Replacements in a minibinder against a Marinimicrobia VapC family toxin

The target is a type II toxin-antitoxin system VapC family toxin from a Marinimicrobia bacterium.

Target sequence: MIVVDTNVIAYLMINGEFTDRAKKVFMKDPEWVAPVLWKYEFLNILATLVNTGRADLNDVIKHYEKTIKILSRIEKEPNYDNVLSLTKHHKISAYDAQFVSLAMEINIPLITQDNQLLENFPDLAKSMHQFIS

Starting binder sequence: SEESAYDWFMGLDEEDLTEEDLEEVRKIAEEVKSKIKGKTADEKKQILLKIGREIKTPLGKGVIAAALLIDLEELTEKSVEKTLRKAMAFAKKQ

Modelled complex:
């Protein structure tokens, strides 16, 4: 069981440069966990693809619906007192702190490509490459 | 295509599967079929996760993981073996 950030989910579900690595992460551990925030951040990623002309609106609507069906029930919520404590003691956003807090509470790795999180939480956070190596 | 992870998965080609691969698919399919009848998508997810934890081979674990990339409402007793052949093709490419 691993916590994944929204970009790892996006790498898996939106074909691109890091999709093959995200597939290897999923094949190593398919028991993904994320705060409900992930689907709002994912929706924003899809909206950006539409607004920059990189994807068709109708295709993105269908893709969002399928992604939610595939990845339903991965959602677990952190203790928000812990989230706010993390933002106070670390220079990270409350959004990032949700993923970090959840991984700490369950005592499982956080898989992320965010260099700030990897540097600030070296015993908790792993890159996709570090996890599959 | 980029439009659908599901359509991309379902479009995978099974041409390179060996008889060993197909035999492993059949064994996993029998266990999955015996457990999914009358189950919800959420229950099927938990069944697949449990089966994957019990499989000893990395490739067999990979087959189960790949199967979790589908719409589990469409996973039925009749579709399990076909779906797991595609899951094997996917897993071998990783």
């Amino acid at each position: 069981m691993i916590v994944v950030d929204t970009n790892v989910i996006a790498y898996l579900m939106i074909n691109g440069e890091f999709t093959d690595r995200a597939k290897k992460v999923f094949m190593k551990d398919p028991e993904w966990v994320a705060p409900v925030l992930w689907k709002y951040e994912f929706l924003n990623i899809l909206a950006t693809l539409v607004n920059t002309g990189r994807a068709d609106l109708n295709d993105v609507i269908k893709h969002y619906e399928k992604t939610i069906k595939i990845l339903s029930r991965i959602e677990k919520e952190p203790n928000y007192d812990n989230v706010l404590s993390l933002t106070k003691h670390h220079k990270i956003s409350a959004y990032d702190a949700q993923f970090v807090s959840l991984a700490m509470e369950i005592n499982i790795p956080l898989i992320t490509q965010d260099n700030q999180l990897l540097e600030n939480f070296p015993d908790l956070a792993k890159s996709m490459h570090q996890f599959i190596s | 295509s980029e439009e659908s992870a599901y359509d991309w998965f379902m479009g995978l080609d099974e041409e390179d599967l060996t008889e060993e691969d197909l035999e492993e698919v059949r064994k996993i399919a029998e266990e999955v079929k015996s457990k999914i009848k009358g189950k919800t998508a959420d229950e099927k997810k938990q069944i697949l996760l449990k089966i994957g934890r019990e499989i000893k081979t990395p490739l067999g674990k990979g087959v189960i993981a790949a199967a979790l990339l589908i719409d589990l409402e469409e996973l039925t007793e009749k579709s399990v073996e076909k779906t797991l052949r595609k899951a094997m093709a996917f897993a071998k490419k990783q």

All structures and changes in binding described here come from computation, not measurement.

The first mutant is L49M, in the binder's helix 3, where Leu49 rests against target Pro30 and Glu31. After this replacement, predicted affinity is far lower than for the starting design, which remains the baseline. No reliable pose emerges, so there are no contacts to explain the loss.

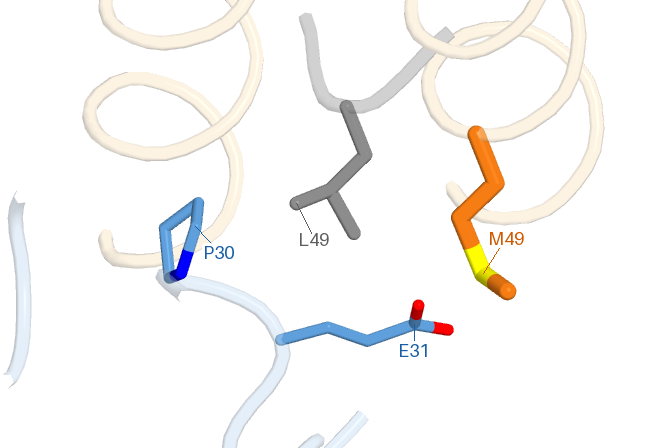
L49M beside target Pro30 and Glu31, with the old side chain in gray, the new one in orange and target residues in blue. The close-ups each come from a single predicted structure, whose polar contacts are dashed; only those that persist from model to model count as bonds in the text.

L49I puts an isomer in place of the same leucine against target Pro30 and Glu31. This mutant is predicted to bind far more weakly than the baseline, and its placement is also uncertain. Since two hydrophobic substitutes fail, leucine's particular shape probably matters.

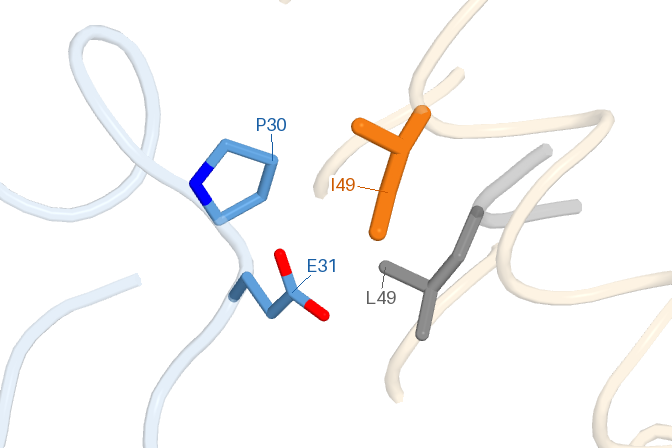
L49I with target Pro30 and Glu31.

W8I shrinks the helix 1 tryptophan that lies against target Lys23. If it is introduced, the predicted verdict is little change, and the baseline stays. The pose shifts and Ile8 only grazes that lysine, suggesting that the contact contributes little.

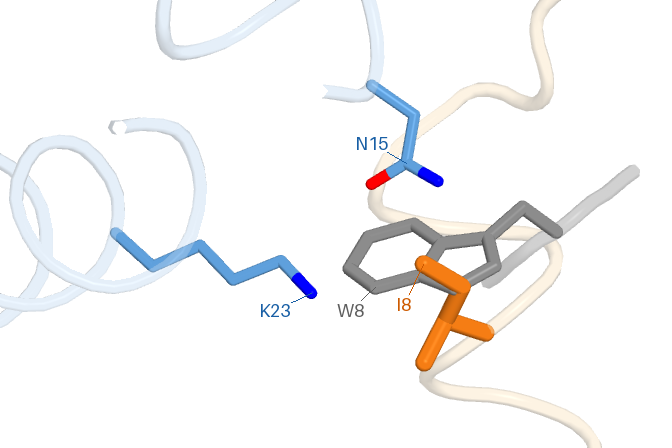
W8I with target Asn15 and Lys23.

D42S removes a helix 3 aspartate that packs against target Arg73 and forms a salt bridge with it. After this replacement, computed affinity is far lower, and Asp42 is kept. The mutant has no dependable pose, plausibly because neutral serine cannot preserve the charge pair.

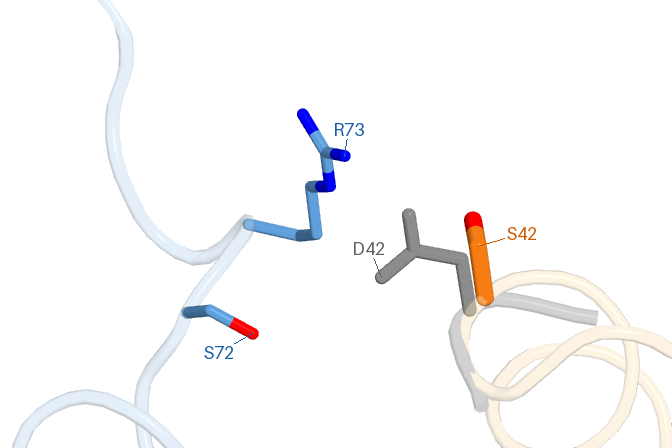
D42S laid onto the earlier design's pose, with target Ser72 and Arg73.

F90R replaces the helix 5 phenylalanine covering target Lys23 and Met27. This mutant is expected to bind far more weakly than the baseline and is dropped. It cannot be placed with confidence, but a positive charge probably suits neither the lysine nor the nonpolar methionine.

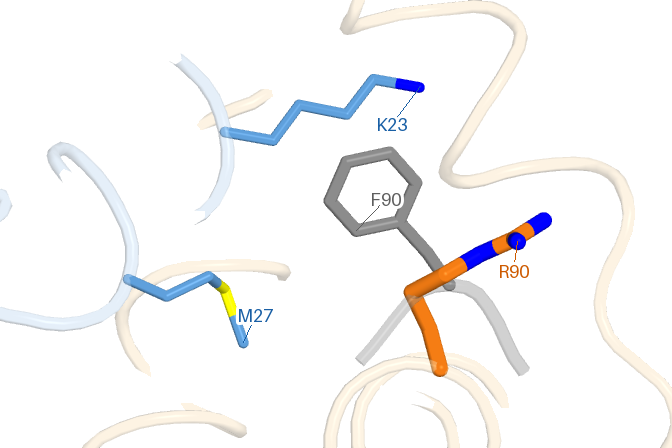
F90R with target Lys23 and Met27.

E3K reverses the charge of Glu3, an N-terminal loop residue with no steady target contact. With it, the computed verdict is essentially no change, so it is not adopted. Lys3 makes a backbone-to-backbone hydrogen bond with target Asn15, an interaction that does not use the new side chain.

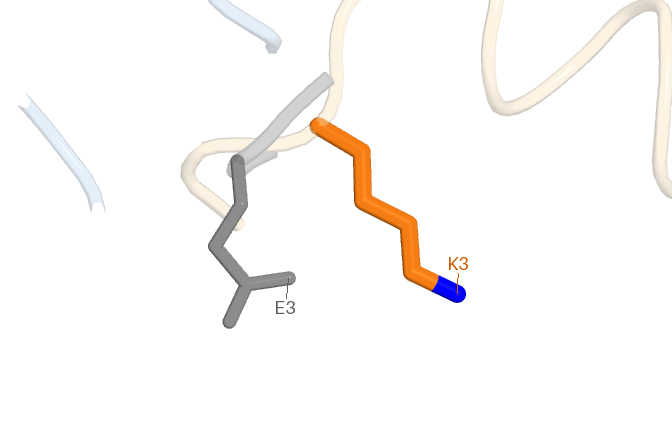
E3K with the old binder laid onto the new pose and no target residue near enough to draw.

L68H changes the helix 4 leucine that sits on target Phe26 and Pro30. After it, predicted affinity is about the same, and the baseline stands. In a shifted pose, His68 only brushes these and nearby residues. Binder Trp8, Lys61 and Ile64 gain contacts while Tyr6, Leu49 and Ala65 lose some, and the effects may cancel.

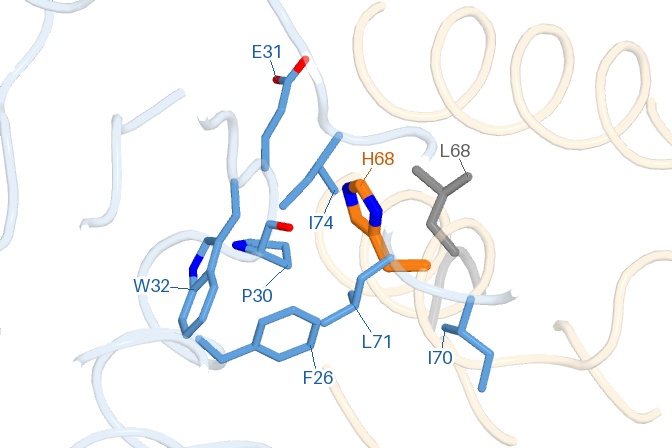
L68H with the old binder laid onto the new pose, among target residues including Phe26, Pro30 and Trp32.

L69D puts an acid in helix 4 where Leu69 meets target Phe26. This mutant is predicted to bind far more weakly than the baseline and is discarded. No trustworthy pose results, and the likely cause is the cost of stripping water from a carboxylate to set it against an aromatic ring.

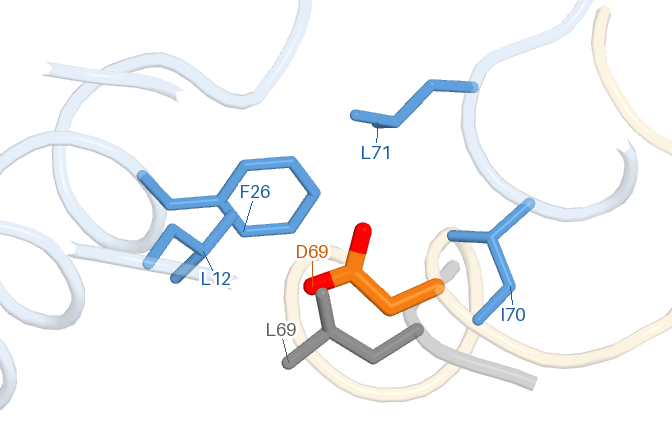
L69D laid onto the earlier design's pose, with target Leu12, Phe26, Ile70 and Leu71.

E3F swaps the unengaged Glu3 for an aromatic residue. If it is introduced, the predicted verdict is a large improvement, and this mutant becomes the baseline. Phe3 nestles against target Ile14, Ala55 and His63, and its backbone hydrogen-bonds to that histidine. The pose shifts, adding a hydrogen bond from binder Asp42 to target Ser72 and a salt bridge from binder Glu73 to target Lys69. The ring probably anchors the loop on a largely nonpolar patch that suits neither glutamate nor lysine.

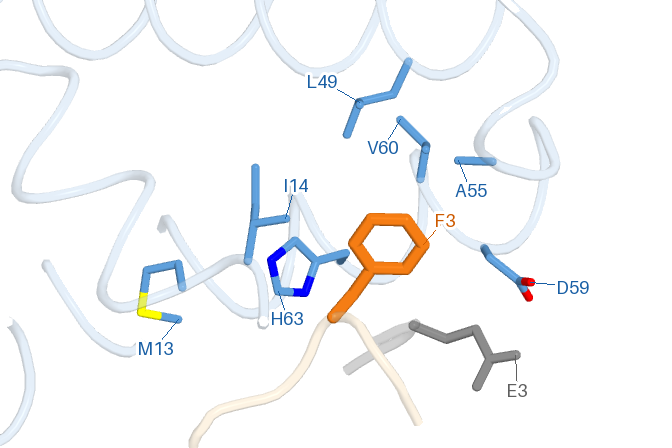
E3F among target residues including Ile14, Ala55 and His63.

I70F enlarges the binder's loop residue Ile70, which only skims the target's own Ile70. After this replacement, modelled affinity is about the same, and the baseline is unchanged. The new ring makes equally slight contact, which may explain the tolerance, while gains near the binder's N terminus accompany losses in helix 4.

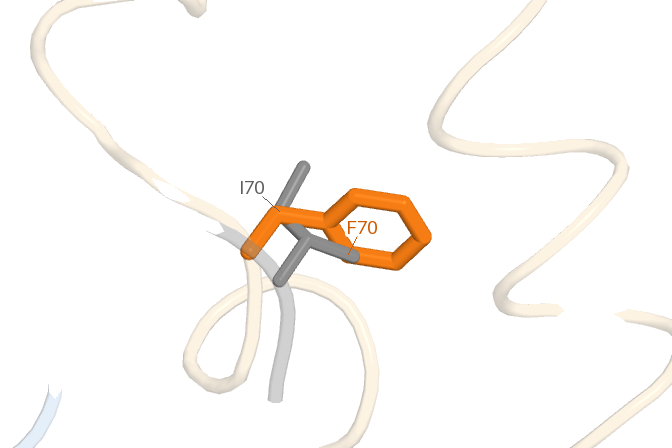
I70F, with no target residue close enough to be shown.

D71N neutralizes the loop aspartate that forms a salt bridge with target Lys69. This mutant is expected to bind more weakly than the baseline, so Asp71 stays. Asn71 holds no steady target contact. Because the two side chains are similar in size, the lost charge is the likely cause.

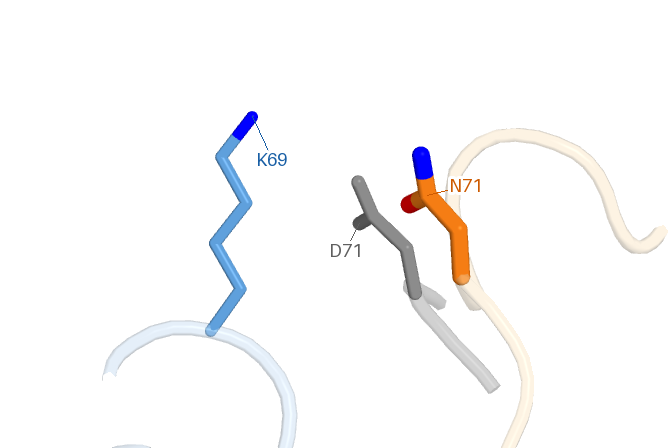
D71N with target Lys69.

F3N puts a small amide in place of the ring lying on target Ile14, Ala55 and His63. With it, the computed verdict is impairment, and Phe3 is retained. Asn3 makes only glancing contact with target Met13, Ile14 and His63, and binder Glu73 loses its salt bridge. This supports the idea that the patch needs nonpolar bulk.

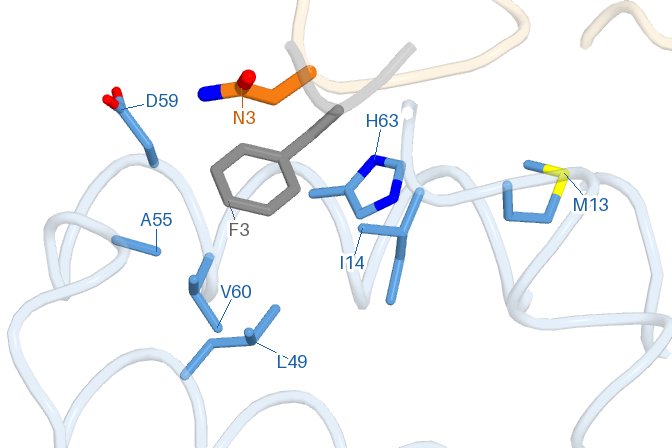
F3N among target residues including Met13, Ile14 and His63.

A65M lengthens the helix 4 alanine that fits against target Met27 and Pro30. After it, predicted affinity is far lower, and the mutant is set aside. Its pose is unresolved, but methionine may simply be too large where the helix comes this close to the target.

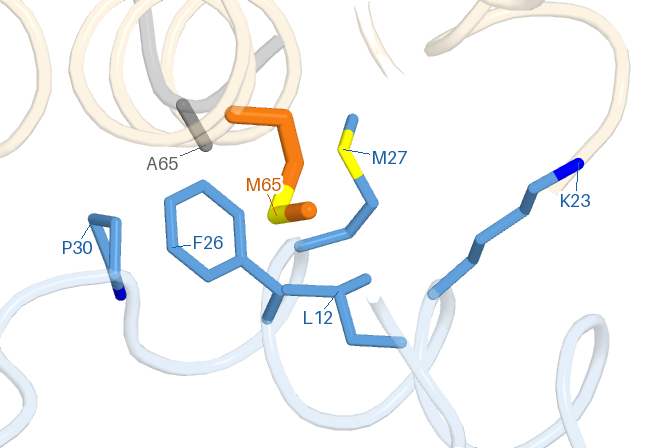
A65M laid onto the earlier design's pose, with target residues including Phe26, Met27 and Pro30.

L68Y places a large aromatic side chain where Leu68 contacts target Phe26 and Pro30. This mutant is modelled as binding more weakly than the baseline and is not kept. Tyr68 retains both contacts and reaches target Glu31 and Ile74, but the pose shifts. Despite new packing elsewhere, binder Asp42 and Lys45 lose their hydrogen bonds to target Ser72, and binder Ala65 leaves target Met27. Making room for the ring may cost more than it returns.

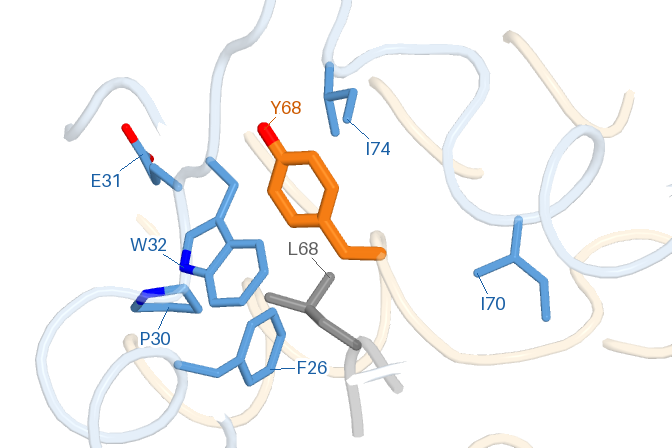
L68Y among target residues including Phe26, Pro30, Glu31 and Ile74.

F3L trades the ring on target Ile14, Ala55 and His63 for an aliphatic side chain. If it is introduced, the predicted verdict is about no change, and Phe3 stays. Leu3 keeps the backbone hydrogen bond and settles against target Asp59, Val60 and His63. Hydrophobic bulk therefore seems to matter more here than aromaticity.

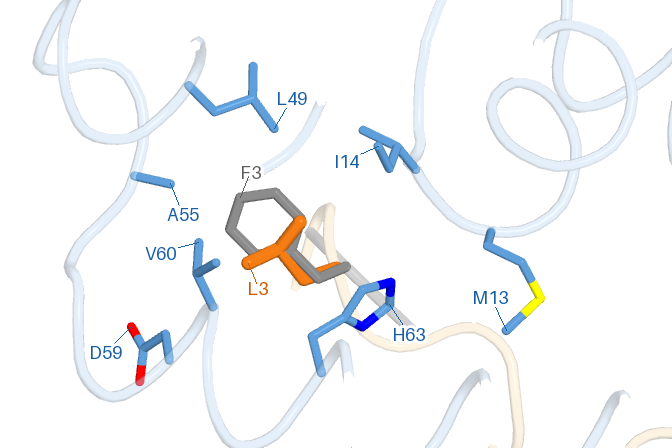
F3L among target residues including Asp59, Val60 and His63.

K45Y replaces the helix 3 lysine that hydrogen-bonds to the backbone of target Ser72. After this replacement, computed affinity is higher, and E3F+K45Y becomes the baseline. Tyr45 lies against target Arg73, while binder Asp42 gives up its packing there and its hydrogen bond to target Ser72. Binder Tyr6 and Ala65 gain contacts with target Ile70 and Phe26, respectively, and binder Ala66 leaves target Met27. Aromatic rings pair well with arginine, which may account for the gain.

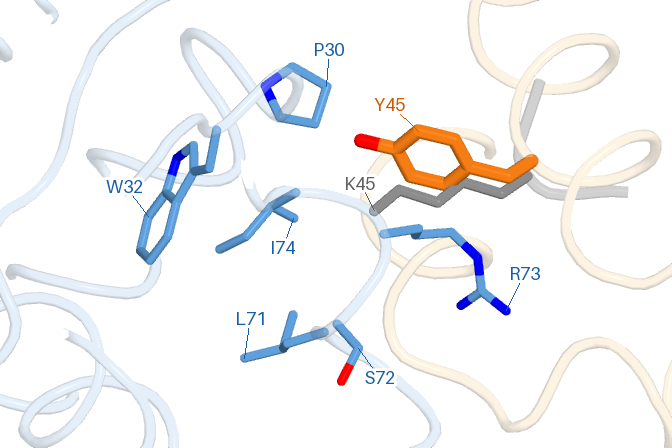
K45Y among target residues including Trp32, Ser72 and Arg73.

L68N puts a small polar residue in place of Leu68, which in this baseline rests on target Pro30. This mutant is predicted to bind more strongly than the baseline and takes its place. Asn68 hydrogen-bonds to the backbone of target Pro30 and packs against target Phe26. Binder Trp8 now reaches target Phe26 and Met27, and binder Glu2 meets target Asn15, though binder Leu49 and Ala65 lose some packing. A compact amide probably satisfies the backbone carbonyl without the displacement seen with histidine and tyrosine, although those were tried on earlier baselines.

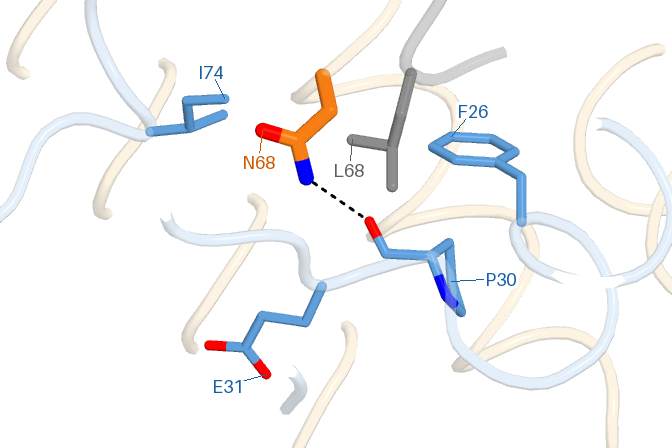
L68N with target Phe26, Pro30, Glu31 and Ile74.

The best design overall is E3F+K45Y+L68N. It has a confidently modelled interface and is predicted to bind far better than the starting design.

Final binder sequence: SEFSAYDWFMGLDEEDLTEEDLEEVRKIAEEVKSKIKGKTADEKYQILLKIGREIKTPLGKGVIAAANLIDLEELTEKSVEKTLRKAMAFAKKQ

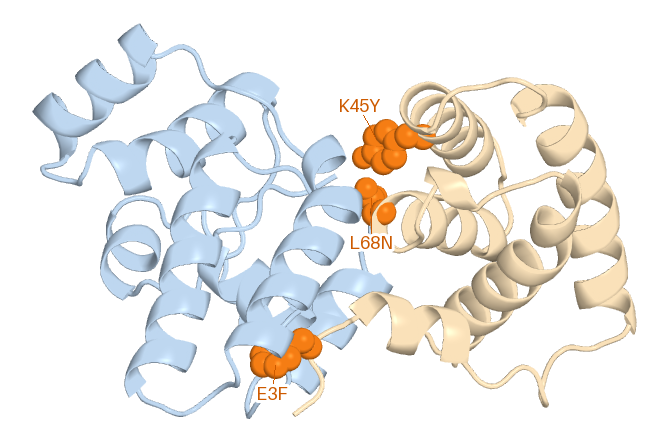
The whole final complex, with the target in pale blue, the binder in pale orange and side chains that differ from the start as orange spheres.

The predictions favor a binder that covers target Phe26, Met27 and Pro30 with closely fitting, mostly nonpolar side chains: a small Ala65, hydrophobic Leu69 and Phe90, and a compact hydrogen-bond donor at position 68. They also favor phenylalanine or leucine at binder position 3 for the patch around target His63, tyrosine at 45 against target Arg73, and acids at 42 and 71 to pair with target Arg73 and Lys69. Binder Leu49 is best left alone, although its contacts do not show why. The changes to avoid in the binder are neutralizing those acids, putting charge at 69 or 90, adding bulk at 65 or a tyrosine at 68, and leaving position 3 polar.